The target is a bacterial Hypervirulence associated protein TUDOR domain-containing protein.

Target sequence: MTKHYDEGDTVEWDWGNGTAQGKVAQKYTQKRTLKIDGSEVTRDADDDDPAYRIEQEDGGTVLKSHSELRKA

Starting minibinder sequence: SKEEAKIIKKLKKALKKLKKEGGADKELLRAASEAIKDVDAEAFRRFRRAVKRFKKRNPGASKRILRILSRIIKLFRRIKNLSSQ

Predicted complex (target, then binder):
């Protein structure tokens, strides 16, 4: 069983040839689409692989599945 | 991925427009080039800092330059949101 991240947790993911980090702001356990930087971003989500809205220090927002993340 | 490749193509076009527009300093152009070449996350952070410094030094910078810089930032943020699958 996958333990979900909580609001405020710092998480990490790969992007480009490096990594990025941010704080969990919201969890979704159903498919979710958000409009981020003029584009729609969708993640399928359920209780086994939830999705998270993550806020970065630079003001950026990402939507990532649990399976794309690790605890930082 | 095919989506990432399309975005990188747009980034390279935006960099060419930035160079042709004129008015950008060497630090800003170098940082943009480094970030776009290999989608380098650390270089992108340096690029963001260079944009901030450029705006401070050039409060009268043209709207065209500022729009190109904003487009580059938004394109990188799109790459950050691409699914790893």
């Amino acid at each position: 069983m996958t333990k979900h991240y909580d609001e405020g947790d710092t998480v990490e993911w790969d992007w480009g040839n490096g990594t990025a980090q941010g704080k969990v702001a919201q969890k979704y356990t159903q498919k979710r689409t958000l409009k981020i930087d003029g584009s729609e971003v969708t993640r399928d989500a359920d209780d086994d692989d939830p999705a998270y809205r993550i806020e970065q220090e630079d003001g950026g927002t990402v939507l990532k599945s649990h399976s794309e993340l690790r605890k930082a | 991925s095919k989506e990432e490749a399309k975005i990188i193509k747009k980034l390279k076009k935006a960099l060419k427009k930035l160079k042709k527009e004129g008015g950008a300093d060497k630090e800003l152009l170098r940082a943009a080039s480094e970030a776009i070449k290999d989608v380098d996350a650390e270089a992108f952070r340096r690029f963001r800092r260079a944009v901030k410094r450029f705006k401070k030094r050039n409060p009268g910078a043209s709207k065209r330059i500022l729009r190109i810089l904003s487009r580059i930032i938004k394109l990188f943020r799109r790459i950050k949101n691409l699914s790893s699958q």

Every verdict on binding comes from a predicted interface, so structures and outcomes alike are computed, not measured.

## Design 1

Problem: What do the substitutions D38K and A41E do to the starting binder's hold on the target?

Solution: Predicted binding becomes stronger, and this design becomes the incumbent, the best so far and the basis for the next. On binder helix 3, A41 lies against target W15 and G18, its backbone hydrogen-bonded to N17. The longer E41 touches target W15 and A20 and hydrogen-bonds to Q56, despite the like charge of D58 nearby. On helix 2, D38 grazes target N17, while K38 finds no lasting partner. The Q56 bond may outweigh the loss of binder V39's backbone bond to target N17, but neither substitution is tested alone.

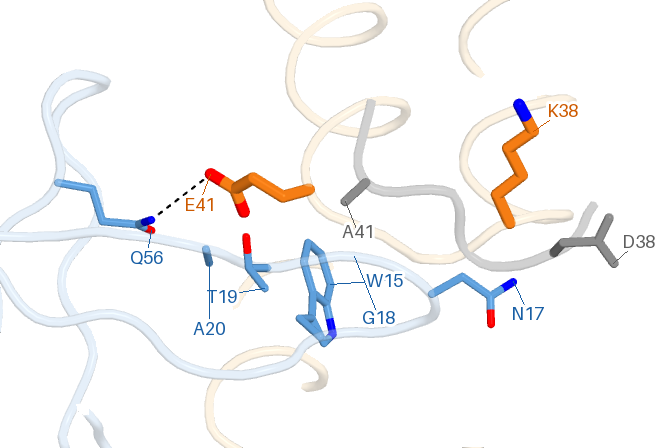
A41E and D38K, with old side chains in gray, new ones in orange, and target residues including W15, N17, A20 and Q56 in blue. These views use one predicted model apiece and draw its polar contacts as dashes; only those that persist from model to model count as bonds in the text.

## Design 2

Problem: Is complex formation favored or disfavored by K80Y?

Solution: Strongly disfavored in the prediction, so the incumbent stays. K80, on binder helix 4, rests against target W15 and V62, hydrogen-bonds to Q56, and bonds through its backbone to K64. The tyrosine variant cannot be placed reliably, perhaps because a rigid ring fits poorly where a flexible chain lies.

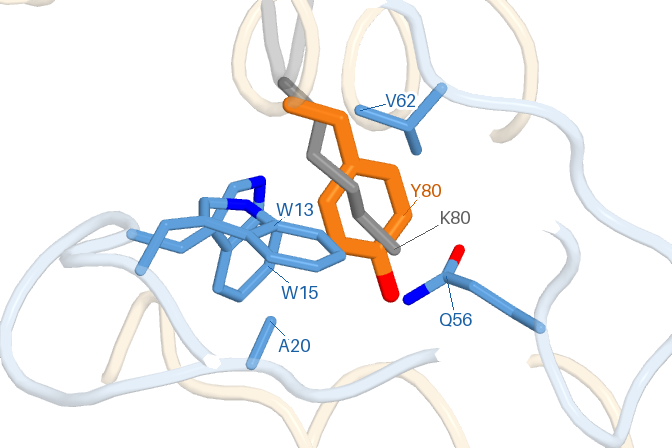
K80Y beside target W13, W15, A20, Q56 and V62.

## Design 3

Problem: If the binder carries K80P, does it bind more strongly?

Solution: No, it is predicted to bind far more weakly than the incumbent. No dependable model shows what becomes of the lysine's contacts with target W15, Q56, V62 and K64. Proline has neither a hydrogen-bonding side chain nor a backbone amide hydrogen, so it probably gives up the Q56 bond and distorts helix 4 as well.

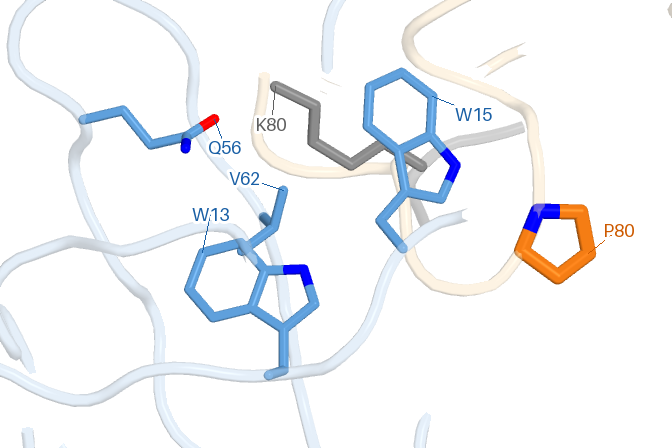
K80P laid onto the earlier design's pose, with target W13, W15, Q56 and V62.

## Design 4

Problem: What is the call on R48L: keep, cut or indifferent?

Solution: Keep; predicted binding improves greatly, making this the incumbent. R48, on binder helix 3, touches target D58 and forms a salt bridge with it. Leucine keeps only the touch, and binder R77 also loses its salt bridge to target D37. These contacts do not explain the gain, though a compact, helix-friendly side chain may settle more easily here.

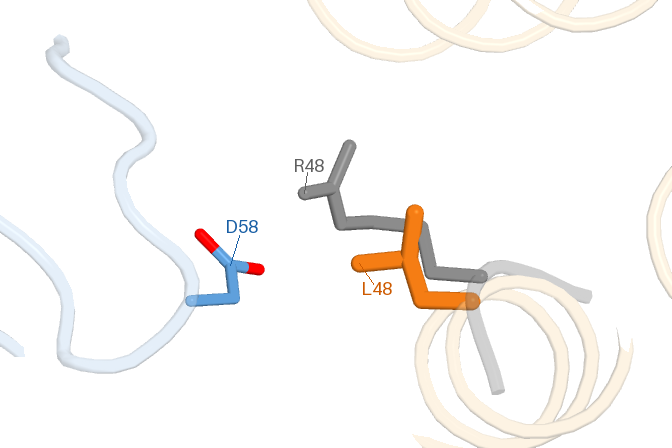
R48L next to target D58.

## Design 5

Problem: Is E41Y a help, a hindrance or neither for binding?

Solution: A large predicted hindrance, so E41 stays. In the incumbent, this glutamate fits against target W15, T19 and A20 and hydrogen-bonds to Q56. Tyrosine removes the like charge near target D58, yet yields no trustworthy arrangement of the complex. Its ring may be too bulky to sit comfortably.

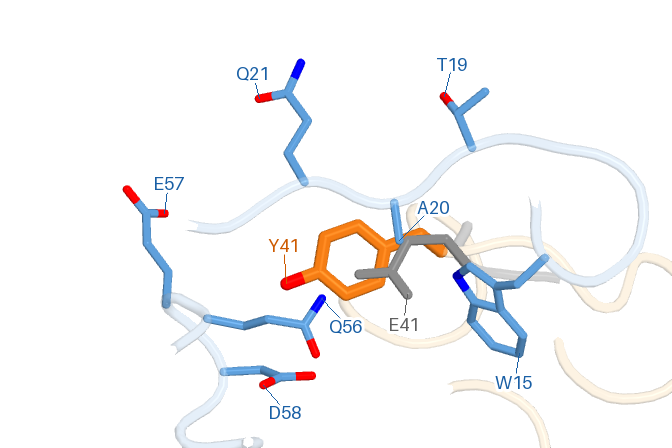
E41Y among target W15, T19, A20, Q56 and D58.

## Design 6

Problem: What consequence does K80P have now that the binder carries L48?

Solution: Computed binding becomes much weaker, and the incumbent stands. Binder K80 still lies on target W15 and V62 and bonds to Q56, whereas the proline variant has no settled placement. The improvement on helix 3 apparently cannot offset proline in helix 4.

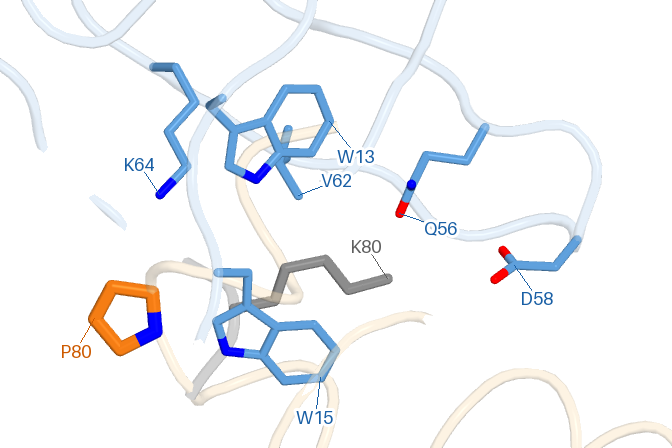
K80P overlaid on the earlier design's pose, near target W15, Q56, V62 and K64.

## Design 7

Problem: Does K80H favor or disfavor formation of the complex?

Solution: It is predicted to disfavor it heavily, so lysine remains. Histidine keeps the contacts with target W15, V62 and K64 and adds packing and a hydrogen bond with W13, but loses the bond to Q56. Binder V39 and I79 also come away from target W15. A short ring seems a poor stand-in for lysine's reach, even with a new salt bridge from binder R45 to target D58.

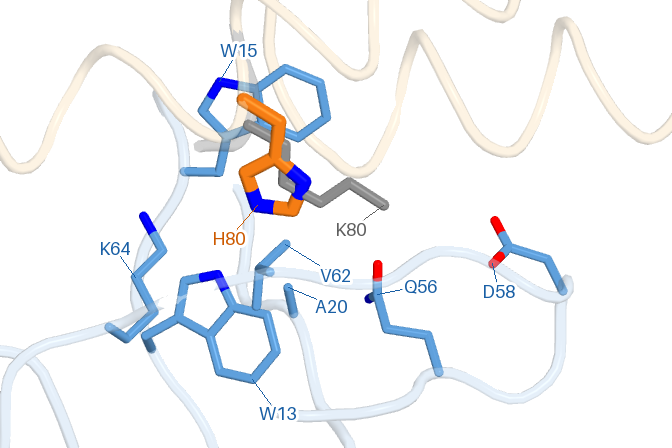
K80H with target W13, W15, Q56, V62 and K64.

## Design 8

Problem: With D40N and K80P together, does binding get stronger?

Solution: No, it is expected to weaken sharply, and neither is retained. In the incumbent, loop residue D40 touches target G16, while K80 engages target W15 and Q56. The variant's position is too uncertain to assign contacts. K80P alone causes a large drop, so little can be learned about D40N.

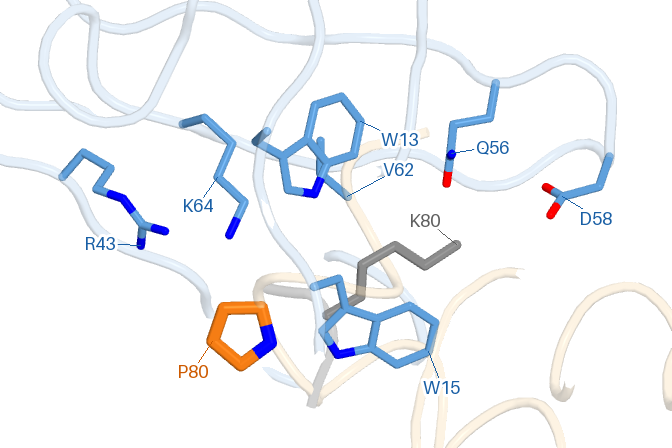
K80P placed on the earlier design's pose, with target W15, R43, Q56 and V62.

## Design 9

Problem: Keep, cut or indifferent: which fits K74Y with R77L?

Solution: Cut; modelled binding worsens relative to the incumbent. Both sit on binder helix 4. Position 74 shifts its contact from target D37 to S39. R77 touches target D37 and G60 and holds D58 by a salt bridge and a hydrogen bond to its backbone, while leucine keeps only the D37 contact. Losing arginine in this acidic patch is a plausible cause, though the two substitutions are not separated.

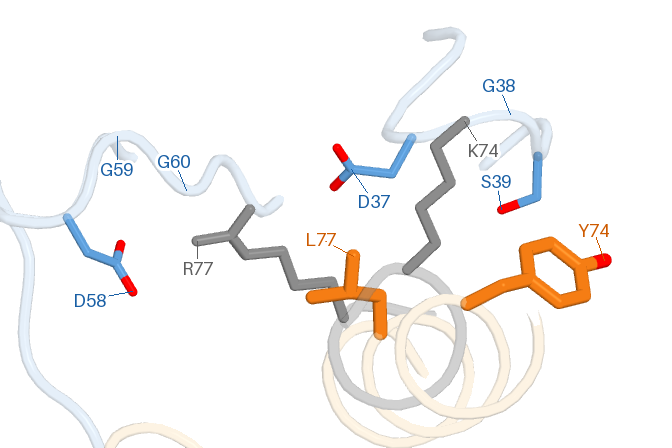
K74Y and R77L beside target D37, S39, D58 and G60.

## Design 10

Problem: What is the verdict on L82D: help, hindrance or neither?

Solution: A hindrance to predicted binding, so it is dropped. In the loop after binder helix 4, L82 hydrogen-bonds through its backbone to target K64. Aspartate merely brushes target R43 and K64, and binder S84 loses its backbone bond to target E68. The side chain may help hold the binder's tail in the shape these bonds need.

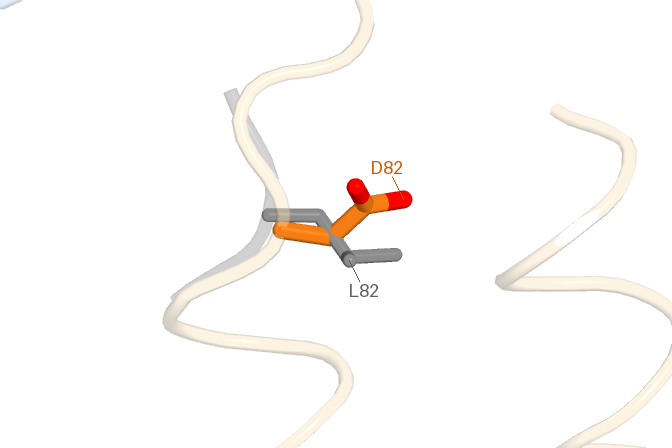
L82D, with no target residue close enough to draw.

## Design 11

Problem: How does L82F affect binding to the target?

Solution: Predicted binding becomes far weaker, and the incumbent keeps L82. Phenylalanine makes the same backbone bond to target K64 as leucine, so the contacts leave the drop unexplained. Being hydrophobic is apparently not enough at this position.

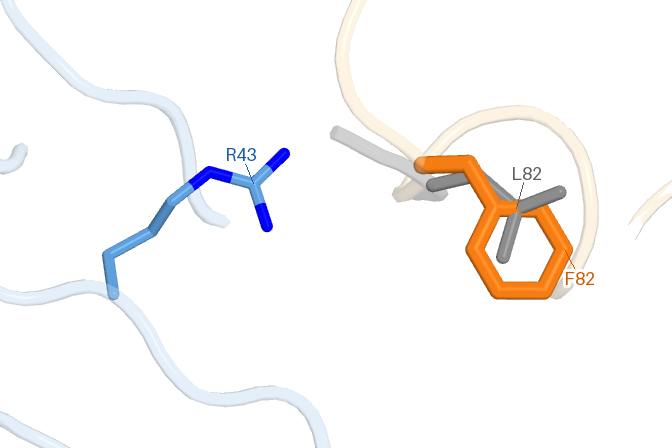
L82F near target R43.

## Design 12

Problem: Is the complex favored or disfavored by K80P with S83P?

Solution: Greatly disfavored, by prediction, and the incumbent holds. Binder S83, in the tail, only skims target R43 and E68, whereas K80 sits against target W15 and V62. The double proline variant gives no reliable complex. K80P is enough to account for that, leaving the effect of S83P unknown.

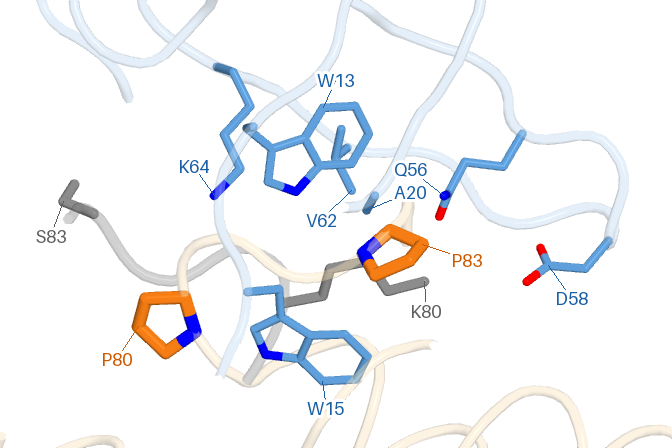
K80P and S83P laid onto the earlier design's pose, with target W15, Q56, V62 and K64.

## Design 13

Problem: If the binder carries K80E, does its grip tighten?

Solution: No, it is predicted to loosen, so K80 stays. Glutamate reproduces lysine's contacts with target W15, Q56, V62 and K64, but binder E41 loses its own bond to Q56, and binder V39 leaves W15. The loss is milder than with a ring or proline. This suggests that a slender polar chain fits, and that positive charge better suits the neighborhood of target D58 and binder E41.

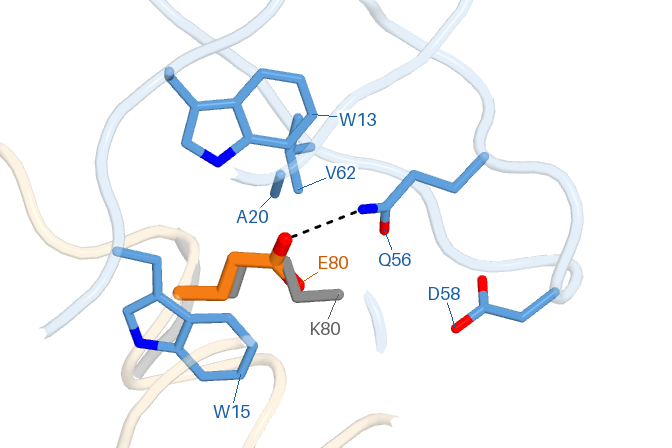
K80E among target W15, Q56, D58 and V62.

## Design 14

Problem: What is the call on F76L with N81W: keep, cut or indifferent?

Solution: Cut; computed binding falls far below the incumbent's. On binder helix 4, F76 leans on target W15. N81 nestles against target V41 and V62, hydrogen-bonds to the backbone of T61 and L63, and uses its own backbone to bond to R43. The variant has no credible placement. Tryptophan is unlikely to reproduce asparagine's compact network, but F76L may share the blame.

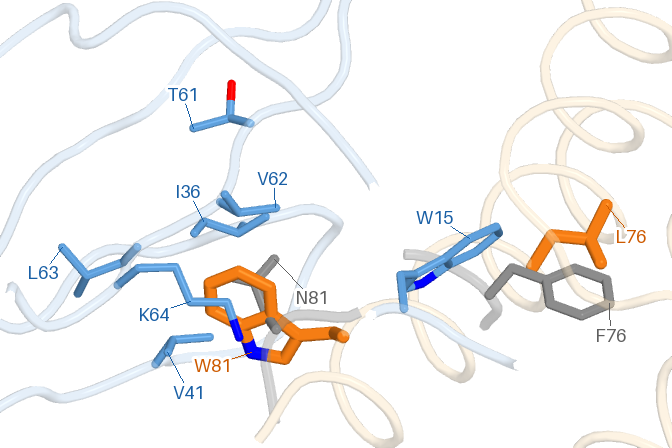
F76L and N81W with target W15, V41, T61, V62 and L63.

## Design 15

Problem: Does I79E help binding, hinder it or do neither?

Solution: Neither, really; predicted binding is about the same, and the incumbent is unchanged. I79, on binder helix 4, rests on target W15, which glutamate hardly reaches. Binder K38 and V39 gain backbone bonds to target N17, while binder R78 and K80 lose contact with target S39 and V62, respectively. The gains and losses may cancel.

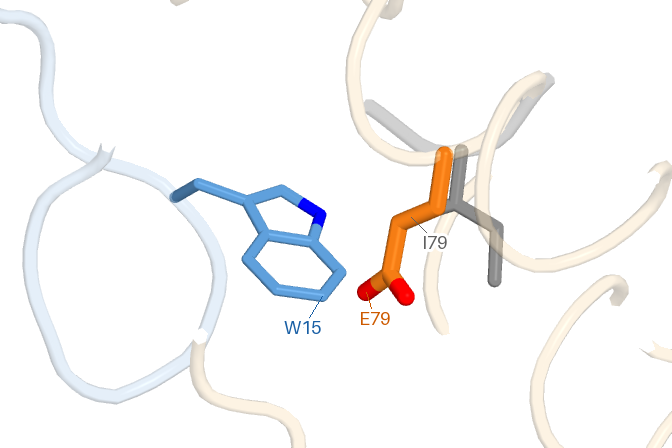
I79E beside target W15.

## Design 16

Problem: What consequence do D40E and S83P have for binding?

Solution: Predicted binding becomes stronger, and both enter the incumbent. In the binder's tail, P83 packs against target R43, which serine only skims. In the loop before helix 3, E40 trades aspartate's contact with target G16 for glancing ones with W15 and N17. Binder K38 and V39 gain backbone bonds to target N17, and binder E41 now hydrogen-bonds to W15 instead of packing against it. Proline may steady the tail, but the credit belongs to the pair.

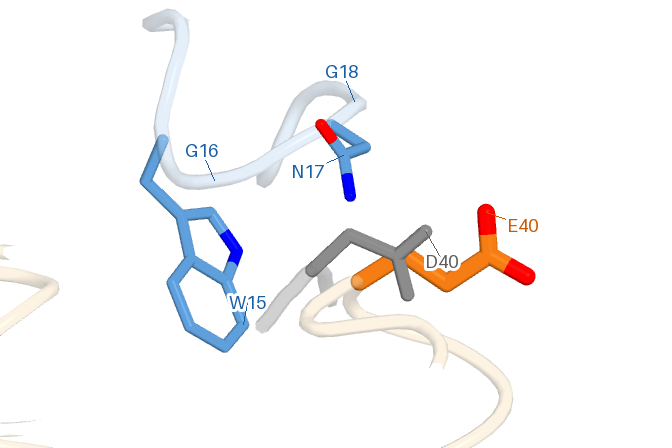
D40E with target W15, G16, N17 and G18.

## Design 17

Problem: Do I8V and K80P favor or disfavor complex formation?

Solution: They strongly disfavor it in the model, and neither is kept. I8, on binder helix 1, has no persistent target contact, while K80 now forms a salt bridge to target D58 alongside its contacts with W15, Q56 and K64. The variant cannot be positioned with confidence. Proline is the likely cause, given its effect alone in earlier designs.

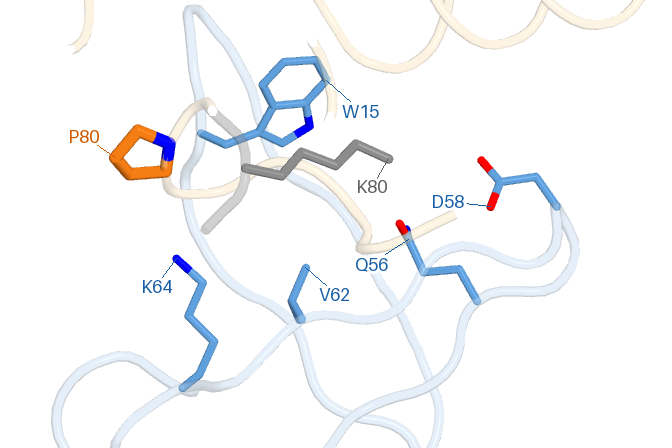
K80P set onto the earlier design's pose, with target W15, Q56, D58, V62 and K64.

## Design 18

Problem: Does a binder carrying E4Q bind more strongly?

Solution: No, predicted binding stays about level, so the incumbent remains. At this position on binder helix 1, glutamate and glutamine both just graze target G16. The charge seems to matter little at the rim of the interface.

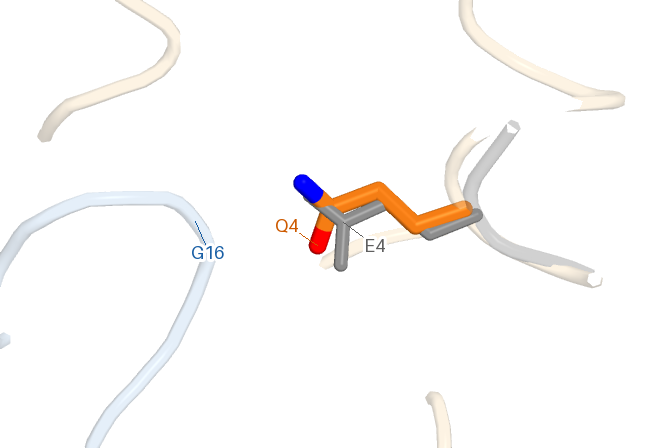
E4Q near target G16.

## Design 19

Problem: Is E41Y with S84K a keep, a cut or indifferent?

Solution: A cut; predicted binding is far worse than the incumbent's. Binder Y41 hydrogen-bonds to target Q56 and D58 but lacks glutamate's bond to W15. In the tail, K84 gains a salt bridge to target D14 but keeps only the backbone bond among serine's contacts with E68. Binder F44 leaves target W15, and binder R77 loses its salt bridge to target D58. Tyrosine may displace its neighbors, consistent with design 5, although S84K could contribute.

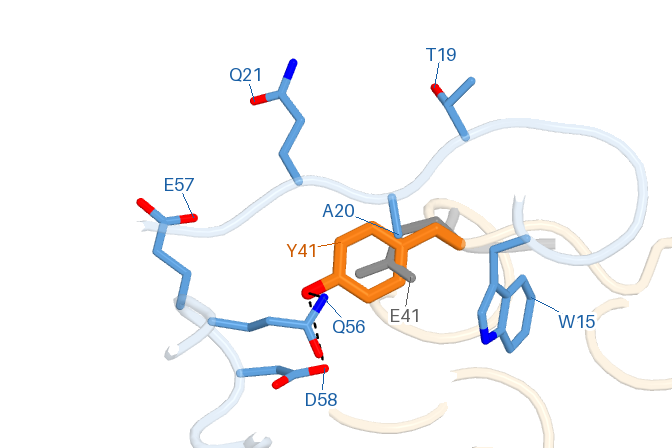
E41Y beside target W15, A20, Q56, E57 and D58.

## The resulting binder

The best design overall is design 16, which carries D38K, D40E, A41E, R48L and S83P. Its interface is modelled with confidence, and it is predicted to bind far better than the start.

Final sequence: SKEEAKIIKKLKKALKKLKKEGGADKELLRAASEAIKKVEEEAFRRFLRAVKRFKKRNPGASKRILRILSRIIKLFRRIKNLPSQ

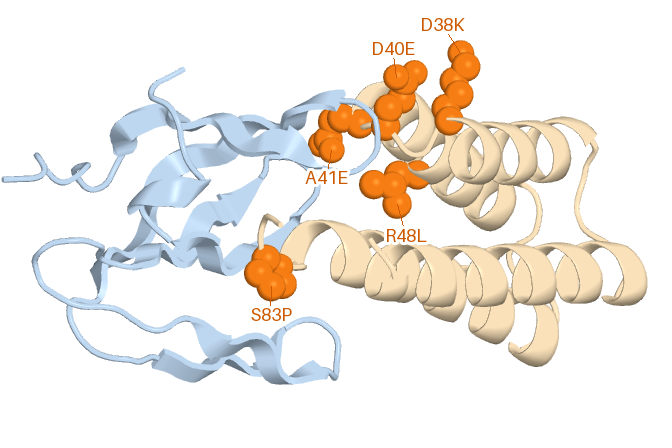
The whole final complex, with the target pale blue, the binder pale orange, and side chains that differ from the start as orange spheres.

The predictions favor a binder that surrounds target W15 with V39, F44, F76, I79 and the long chain of K80, although position 79 tolerates glutamate. Lysine at 80 also reaches target Q56 and D58 and outperforms every replacement tried. Binder position 41 does best with glutamate bonded to target Q56, and position 48 prefers leucine to arginine, even at the cost of a salt bridge.

Paired substitutions suggest, less firmly, keeping binder R77 by target D37 and D58, and binder N81 against the backbone of target T61 and L63. The favored tail has L82, P83 and S84, meeting target K64, R43 and E68, respectively.

The predictions argue against proline, aromatic rings or glutamate at binder position 80, tyrosine at 41, and aspartate or phenylalanine at 82. They also counsel against adding new polar contacts at the expense of the fit around target W15 and Q56.